Q: What is the target?

A: It is a protein from Falsibacillus annotated as a GTP cyclohydrolase, possibly just one domain of it. The binder is an antibody Fv.

Q: Here are the sequences, numbered sequentially along each chain.

Target: MLIVDLDFKHPNQEMEQIHEQHLKFLKKYYENKTFMTSGPKLSANGGIIVAGNISRARLEEILKEDPYYQNGFMEFRIIEFSSTLVSSDIGVFFQEEIV

Starting Fv: VH: DVQLQESGPSLVKPSQTLSLTCSVTGDSMTFGLWSWIRKFPGNRLEYMGYVISSGFTRYNPSLKSRISITRDTSKNQYYLDLNSVTTEDTATYYCANMWDLYWGQGTLVTVSA VL: DIVLTQSPATLSVTPGNSVSLSCRASQSIMFYLHWYQQKSHESPRLLIKYSSVRASGIPSRFRGRGRGTRFRLSINSVETEDFGMYFCQQSALFPFTFGGGTKLEIK

Predicted starting complex, target first:
Amino acid sequence: MLIVDLDFKHPNQEMEQIHEQHLKFLKKYYENKTFMTSGPKLSANGGIIVAGNISRARLEEILKEDPYYQNGFMEFRIIEFSSTLVSSDIGVFFQEEIV
Amino acid sequence: DVQLQESGPSLVKPSQTLSLTCSVTGDSMTFGLWSWIRKFPGNRLEYMGYVISSGFTRYNPSLKSRISITRDTSKNQYYLDLNSVTTEDTATYYCANMWDLYWGQGTLVTVSA
Amino acid sequence: DIVLTQSPATLSVTPGNSVSLSCRASQSIMFYLHWYQQKSHESPRLLIKYSSVRASGIPSRFRGRGRGTRFRLSINSVETEDFGMYFCQQSALFPFTFGGGTKLEIK
């Protein structure tokens, strides 16, 4: 399992204007099931993306496609962890298929 | 080009299950937050929950024991079931894709004996 | 849940004048706030998304601003078709929530 910790650099109105482009980027990777969930951080400027069925290296390449990254509005770090306990409600996300 | 349309009964008796259908045109429903939202008399809006294309759901905790949202992507439809209704469930019910912020026209459902 | 408090509850305005509507969140929602107009017997009409981005087809007299917990919708030179209810809605924390609304009515 991979957790992406996004930090927004100097958030401003320009980020709001390209937010839909960011959503289109997210949609691409939700549709191929690379991204499992994402959303804004409530206590800081930034977001979280949870990804599976993908290598760390490939995820780094994908994240550089994000319009926020390309315009210098964000940085990211990737946290890898082993999913040893899984709720039955989300078990579909732990399949080992790579698309 | 995307249209969402609610259908179902306009009158439901107390203790019954309210069942609504949302029909989607102009979208294959492969992605989105396929949601149900209701507006009570007095203009209060409540977000009820959503389903995504995989079948994963999230429900407003205020409705958790009574609500079920399901989908059928082959029919381009998704559904609301609200169990054990009371007169307090009288509202206009909207379907919506809350990723793209599209709303249906709404359908009034009255819960009355 | 995040509580959105809209004020005032009612605004009475003469067409041609300008107004400003307030929405306050109980905790930071960054820019994840949307504004809707709803007229009697119609579905909500998206006006402003993500605090400040006008939705397609929305006249430039509608302007949104704010970030964090305080948001405003401005309507410059109100027209007769602008009457109705105005709602804010947050998409930062599930369950998504709506403000109680501001009724814009003719003075």

Where is the site?

A: It spans the target's helical residues from Q13 to E31, strand residues F8 and P40, and loop residues including P11, K41, L42 and A44. All structures and outcomes here are computed, reflecting a model's picture of the interface rather than any measurement.

Q: The first design pairs light Q27F with light K49R. What happens?

A: Light Q27 grazes target L42, and light K49, in the framework, forms a salt bridge with target E20. The design underperforms the start in silico and has no reliable pose. Arginine keeps the charge but changes its geometry, while phenylalanine adds bulk; either could be responsible.

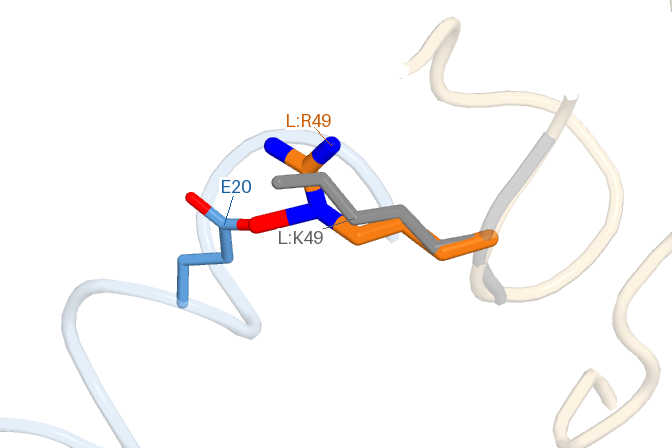
Light K49R beside target E20, with the old side chain gray, the new one orange and target residues blue. Only one of the repeated predictions is pictured each time, with dashes for its possible hydrogen bonds; the description keeps to bonds found in a majority of the models.

Q: What about light L93F, in CDR-L3?

A: The leucine rests against target L42. Predicted affinity rises, making this the running best. The phenylalanine reaches target P40 and K41 as well as L42, although light Y32 loses contact with P40. A broad ring probably covers this stretch better than leucine does.

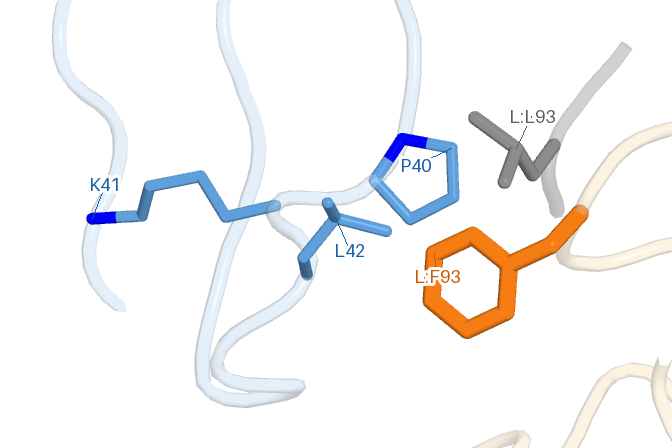
Light L93F with target P40, K41 and L42.

Q: And light A92S together with light F93L?

A: Light A92 only brushes target P40, while light F93 lies along P40, K41 and L42. Predicted binding is much weaker, with no dependable pose. Giving up the ring likely costs something, but the start binds in the model with leucine there, so the larger, polar serine is also suspect.

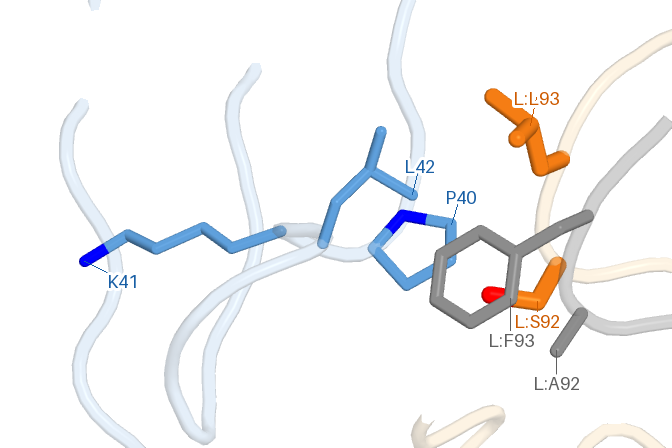
Light F93L and A92S with target P40, K41 and L42.

Q: How does light V53L fare, in CDR-L2?

A: The valine sits against target E16 and Q17. The substitution is predicted to be harmless but no help, and is not kept. Leucine touches the same residues, so its extra carbon apparently finds nothing new on this polar surface.

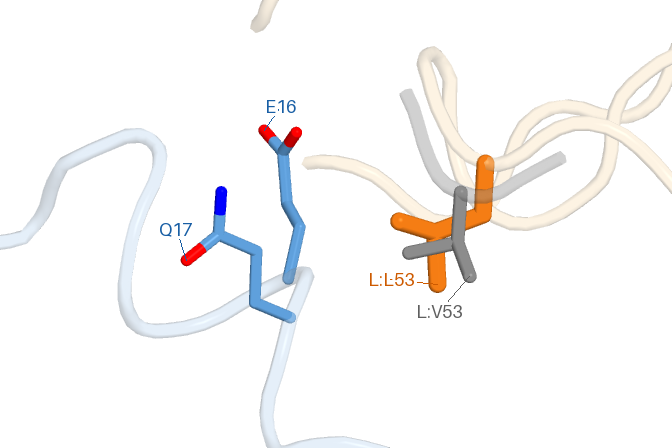
Light V53L with target E16 and Q17.

Q: What do light M30F and light Y32W do in CDR-L1?

A: In the running best, light M30 touches target P40 and A44, and light Y32 touches H19. The pair outperforms that design in silico and replaces it. Light F30 now packs against target F8, P11 and M15, while light W32 meets F8, H19 and P40 and hydrogen-bonds to H19. Light R67 also moves its backbone hydrogen bond from target N12 to P11. The larger rings plausibly fill a mostly nonpolar patch, though this comparison cannot divide the credit.

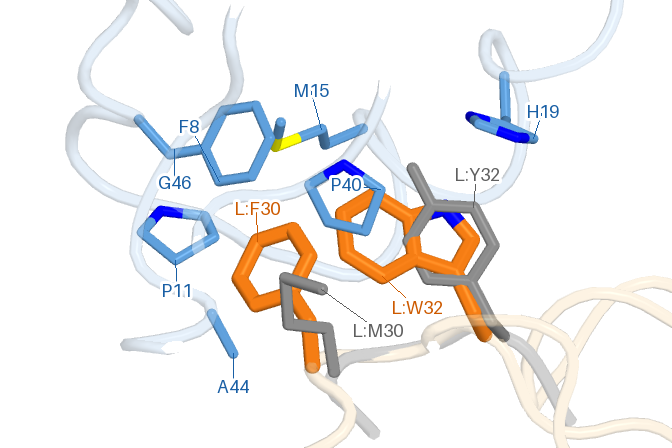
Light M30F and Y32W with target F8, P11, M15, H19, P40 and A44.

Q: Suppose light Y50R is combined with light A92G.

A: Light Y50, in CDR-L2, leans on target H19, and light A92 skims P40. Predicted affinity falls sharply, and no trustworthy pose emerges. Arginine may be a poor stand-in for a ring against histidine, and glycine may loosen its loop; the two effects are not separated here.

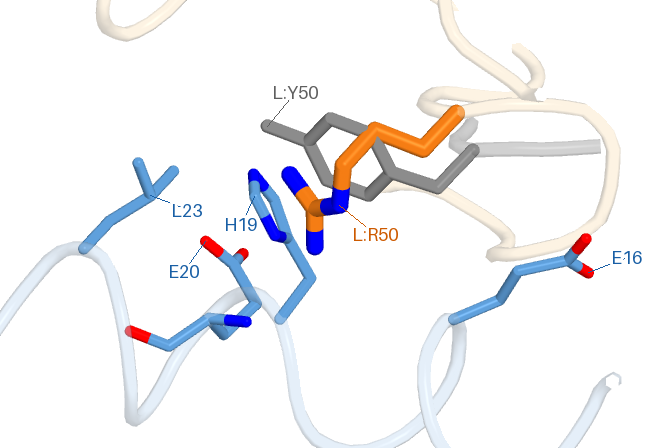
Light Y50R with target E16, H19, E20 and L23.

Q: What about light F31V alone?

A: This CDR-L1 ring lies against target M15, E16 and H19. The substitution is predicted to be very harmful, leaving the Fv without a convincing pose. Valine is hydrophobic too, but probably too short to span these helical residues.

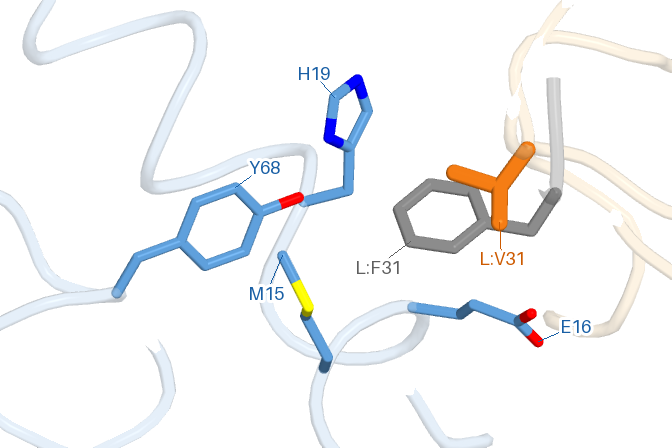
Light F31V with target M15, E16, H19 and Y68.

Q: And light F31R with light F93P?

A: Light F31 covers target M15, E16 and H19, and light F93 covers P40 through L42. The design badly underperforms in silico, with no reliable placement. Arginine could in principle pair with E16, and proline is nonpolar, but neither offers an aromatic face. Losing either ring, or constraining the backbone with proline, might explain it.

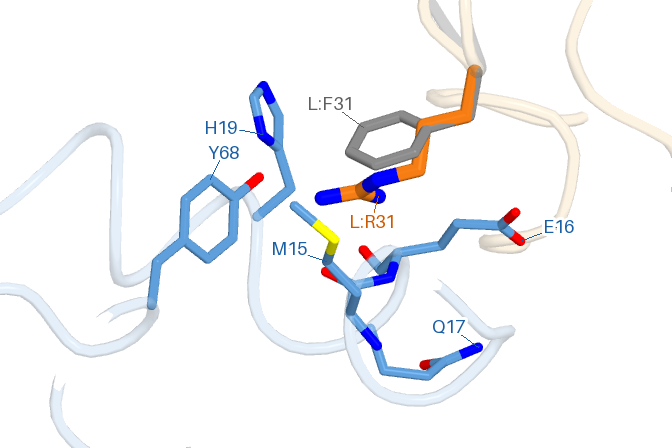
Light F31R, laid onto the earlier design's pose, with target M15, E16, Q17, H19 and Y68.

Q: What happens with light W32Y, leaving light F30 in place?

A: The tryptophan contacts target F8, H19 and P40, with a hydrogen bond to H19. Predicted binding is weaker. Tyrosine keeps H19 and P40 but loses F8 and that bond. Light F93 also slips off P40, and gains elsewhere, including heavy W99 against target L26, do not compensate. This isolates a contribution from tryptophan, probably through its larger ring system.

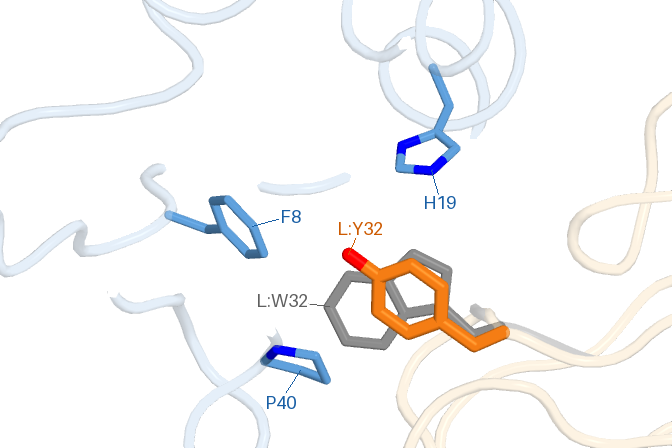
Light W32Y with target F8, H19 and P40.

Q: And light W32E?

A: It replaces the same tryptophan, set against target F8, H19 and P40. Predicted affinity falls steeply. The glutamate hardly reaches H19, the pose moves, and light S52 loses its hydrogen bond to target E16. A smaller, charged side chain seems ill suited to this largely nonpolar spot.

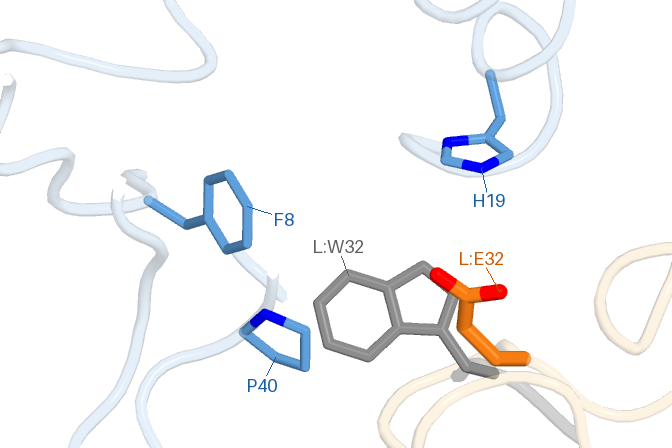
Light W32E with target F8, H19 and P40.

Q: On the other chain, what does heavy F31P do?

A: Heavy F31, in CDR-H1, rests on target K27 and Y30. Proline is predicted to be very harmful, and the model cannot settle on a pose. It removes a ring suited to tyrosine and to lysine's carbon chain, and may also distort the loop.

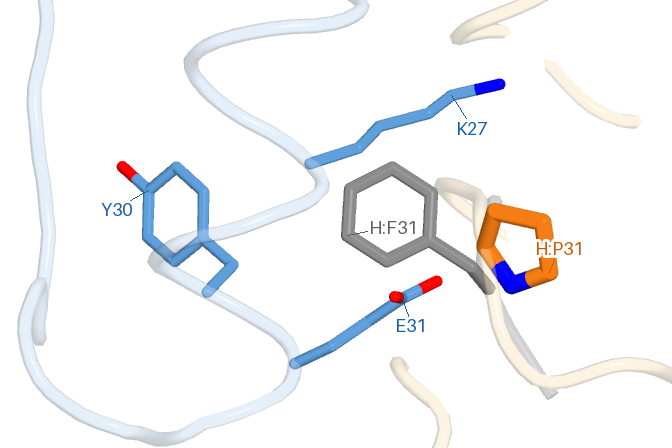
Heavy F31P with target K27, Y30 and E31.

Q: How about light Y50N?

A: The tyrosine packs against target H19. Predicted binding is far weaker, with no credible pose. Asparagine is short and polar, and since the design carrying arginine here also fares poorly, the ring itself probably matters.

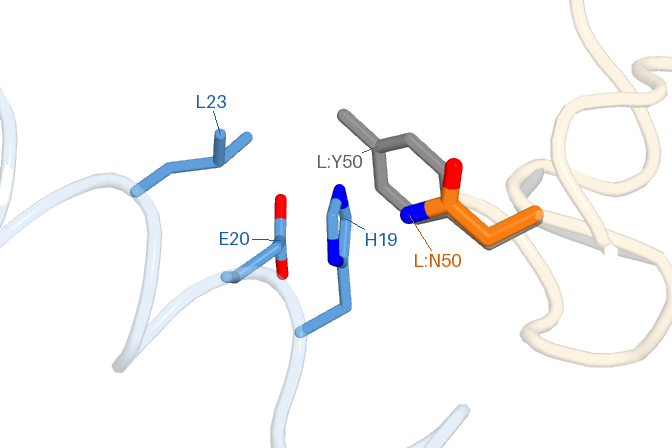
Light Y50N, laid onto the earlier design's pose, with target H19, E20 and L23.

Q: What about light A92G by itself?

A: The alanine makes only glancing contact with target P40. The substitution is predicted to be helpful and joins the running best. Glycine still just brushes P40, but light W32 and F93 both gain target A44, while W32 stops packing against H19. Removing the methyl may let those rings settle differently, which would fit the poor result for the design with serine. It also points to Y50R as the problem in the earlier pair.

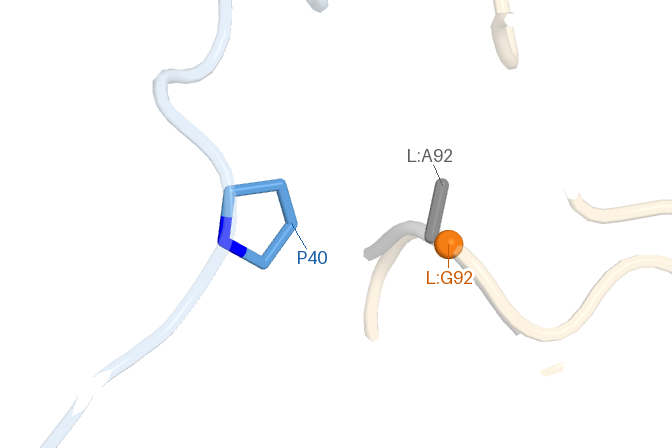
Light A92G with target P40.

Q: And heavy T30S, in CDR-H1?

A: The threonine scarcely touches target E31. Predicted affinity is about unchanged, so the running best stands. Serine makes the same marginal contact, suggesting that the methyl does little at this edge.

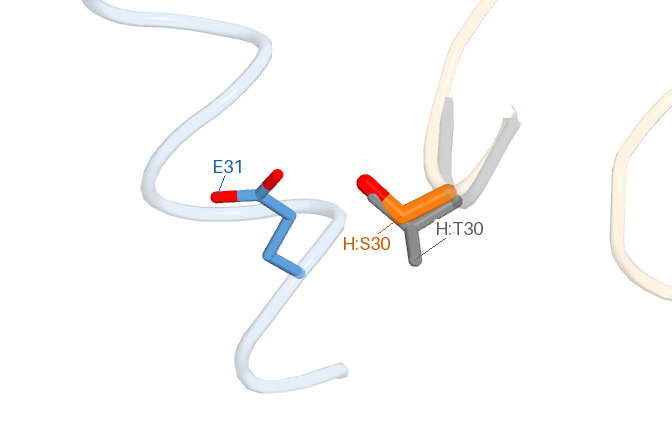
Heavy T30S with target E31.

Q: What comes of light S28G plus light S91Q?

A: Light S28, in CDR-L1, grazes target A44, while light S91, in CDR-L3, has no consistent target contact. This design outperforms the running best in silico and takes its place. Glycine still only grazes A44, and glutamine makes no lasting contact, though light F93 regains packing against target K41. The contacts do not really explain the gain, and neither substitution can be credited alone.

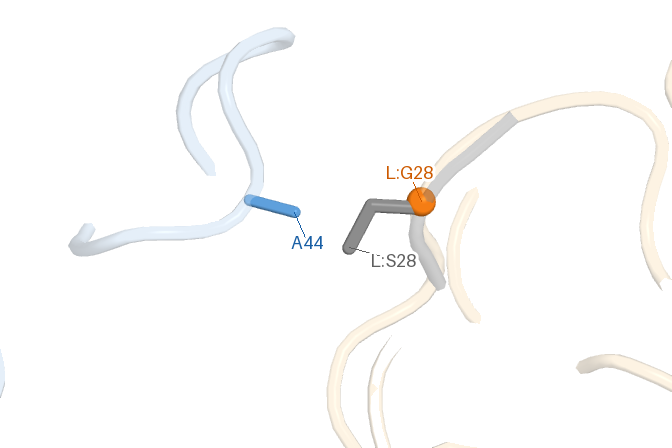
Light S28G with target A44.

Q: What about light W32V?

A: The tryptophan now lies against target F8, P40 and A44. Valine greatly underperforms it in silico and keeps no stable contact with the target. Taken with tyrosine and glutamate, this suggests that the position needs size and reach, beyond being nonpolar.

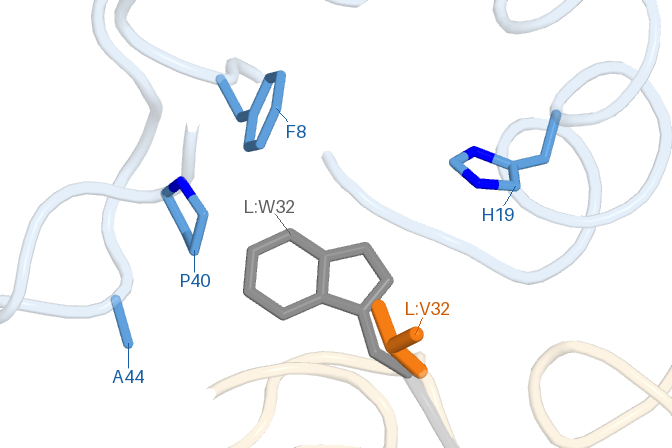
Light W32V with target F8, H19, P40 and A44.

Q: Which design is best overall?

A: The one that accumulates light S28G, M30F, Y32W, S91Q, A92G and L93F, with the heavy chain unchanged. Its predicted binding is far stronger than the start's, and its interface is modelled with confidence.

Final Fv: VH: DVQLQESGPSLVKPSQTLSLTCSVTGDSMTFGLWSWIRKFPGNRLEYMGYVISSGFTRYNPSLKSRISITRDTSKNQYYLDLNSVTTEDTATYYCANMWDLYWGQGTLVTVSA VL: DIVLTQSPATLSVTPGNSVSLSCRASQGIFFWLHWYQQKSHESPRLLIKYSSVRASGIPSRFRGRGRGTRFRLSINSVETEDFGMYFCQQQGFFPFTFGGGTKLEIK

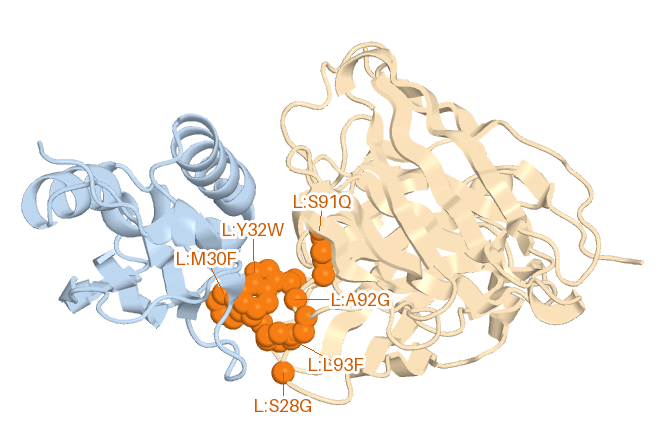
The whole final complex, with the target pale blue, the binder pale orange and side chains that differ from the start as orange spheres.

Q: What does this target want from a binder?

A: The predictions favor aromatic side chains across the site. On the light chain, that means tryptophan at 32 against target F8, P40 and A44, phenylalanine at 93 along P40 through L42 and A44, phenylalanine at 31 against M15, E16 and H19, and tyrosine at 50 by H19 and E20. Light F30 covers F8, P11 and M15, though its benefit is not isolated. Heavy F31 covers target K27 and Y30, and heavy W99, never varied, covers L23 and L26.

The target's acidic residues have polar partners in the model: light K49 for E20, and light R67 and S52 for E16. None is tested alone. Glycine is favored at light 92, probably to give nearby rings room, while light 53 and heavy 30 tolerate the conservative swaps tried. The predictions mainly warn against trading the interface rings for smaller or charged side chains, or for proline.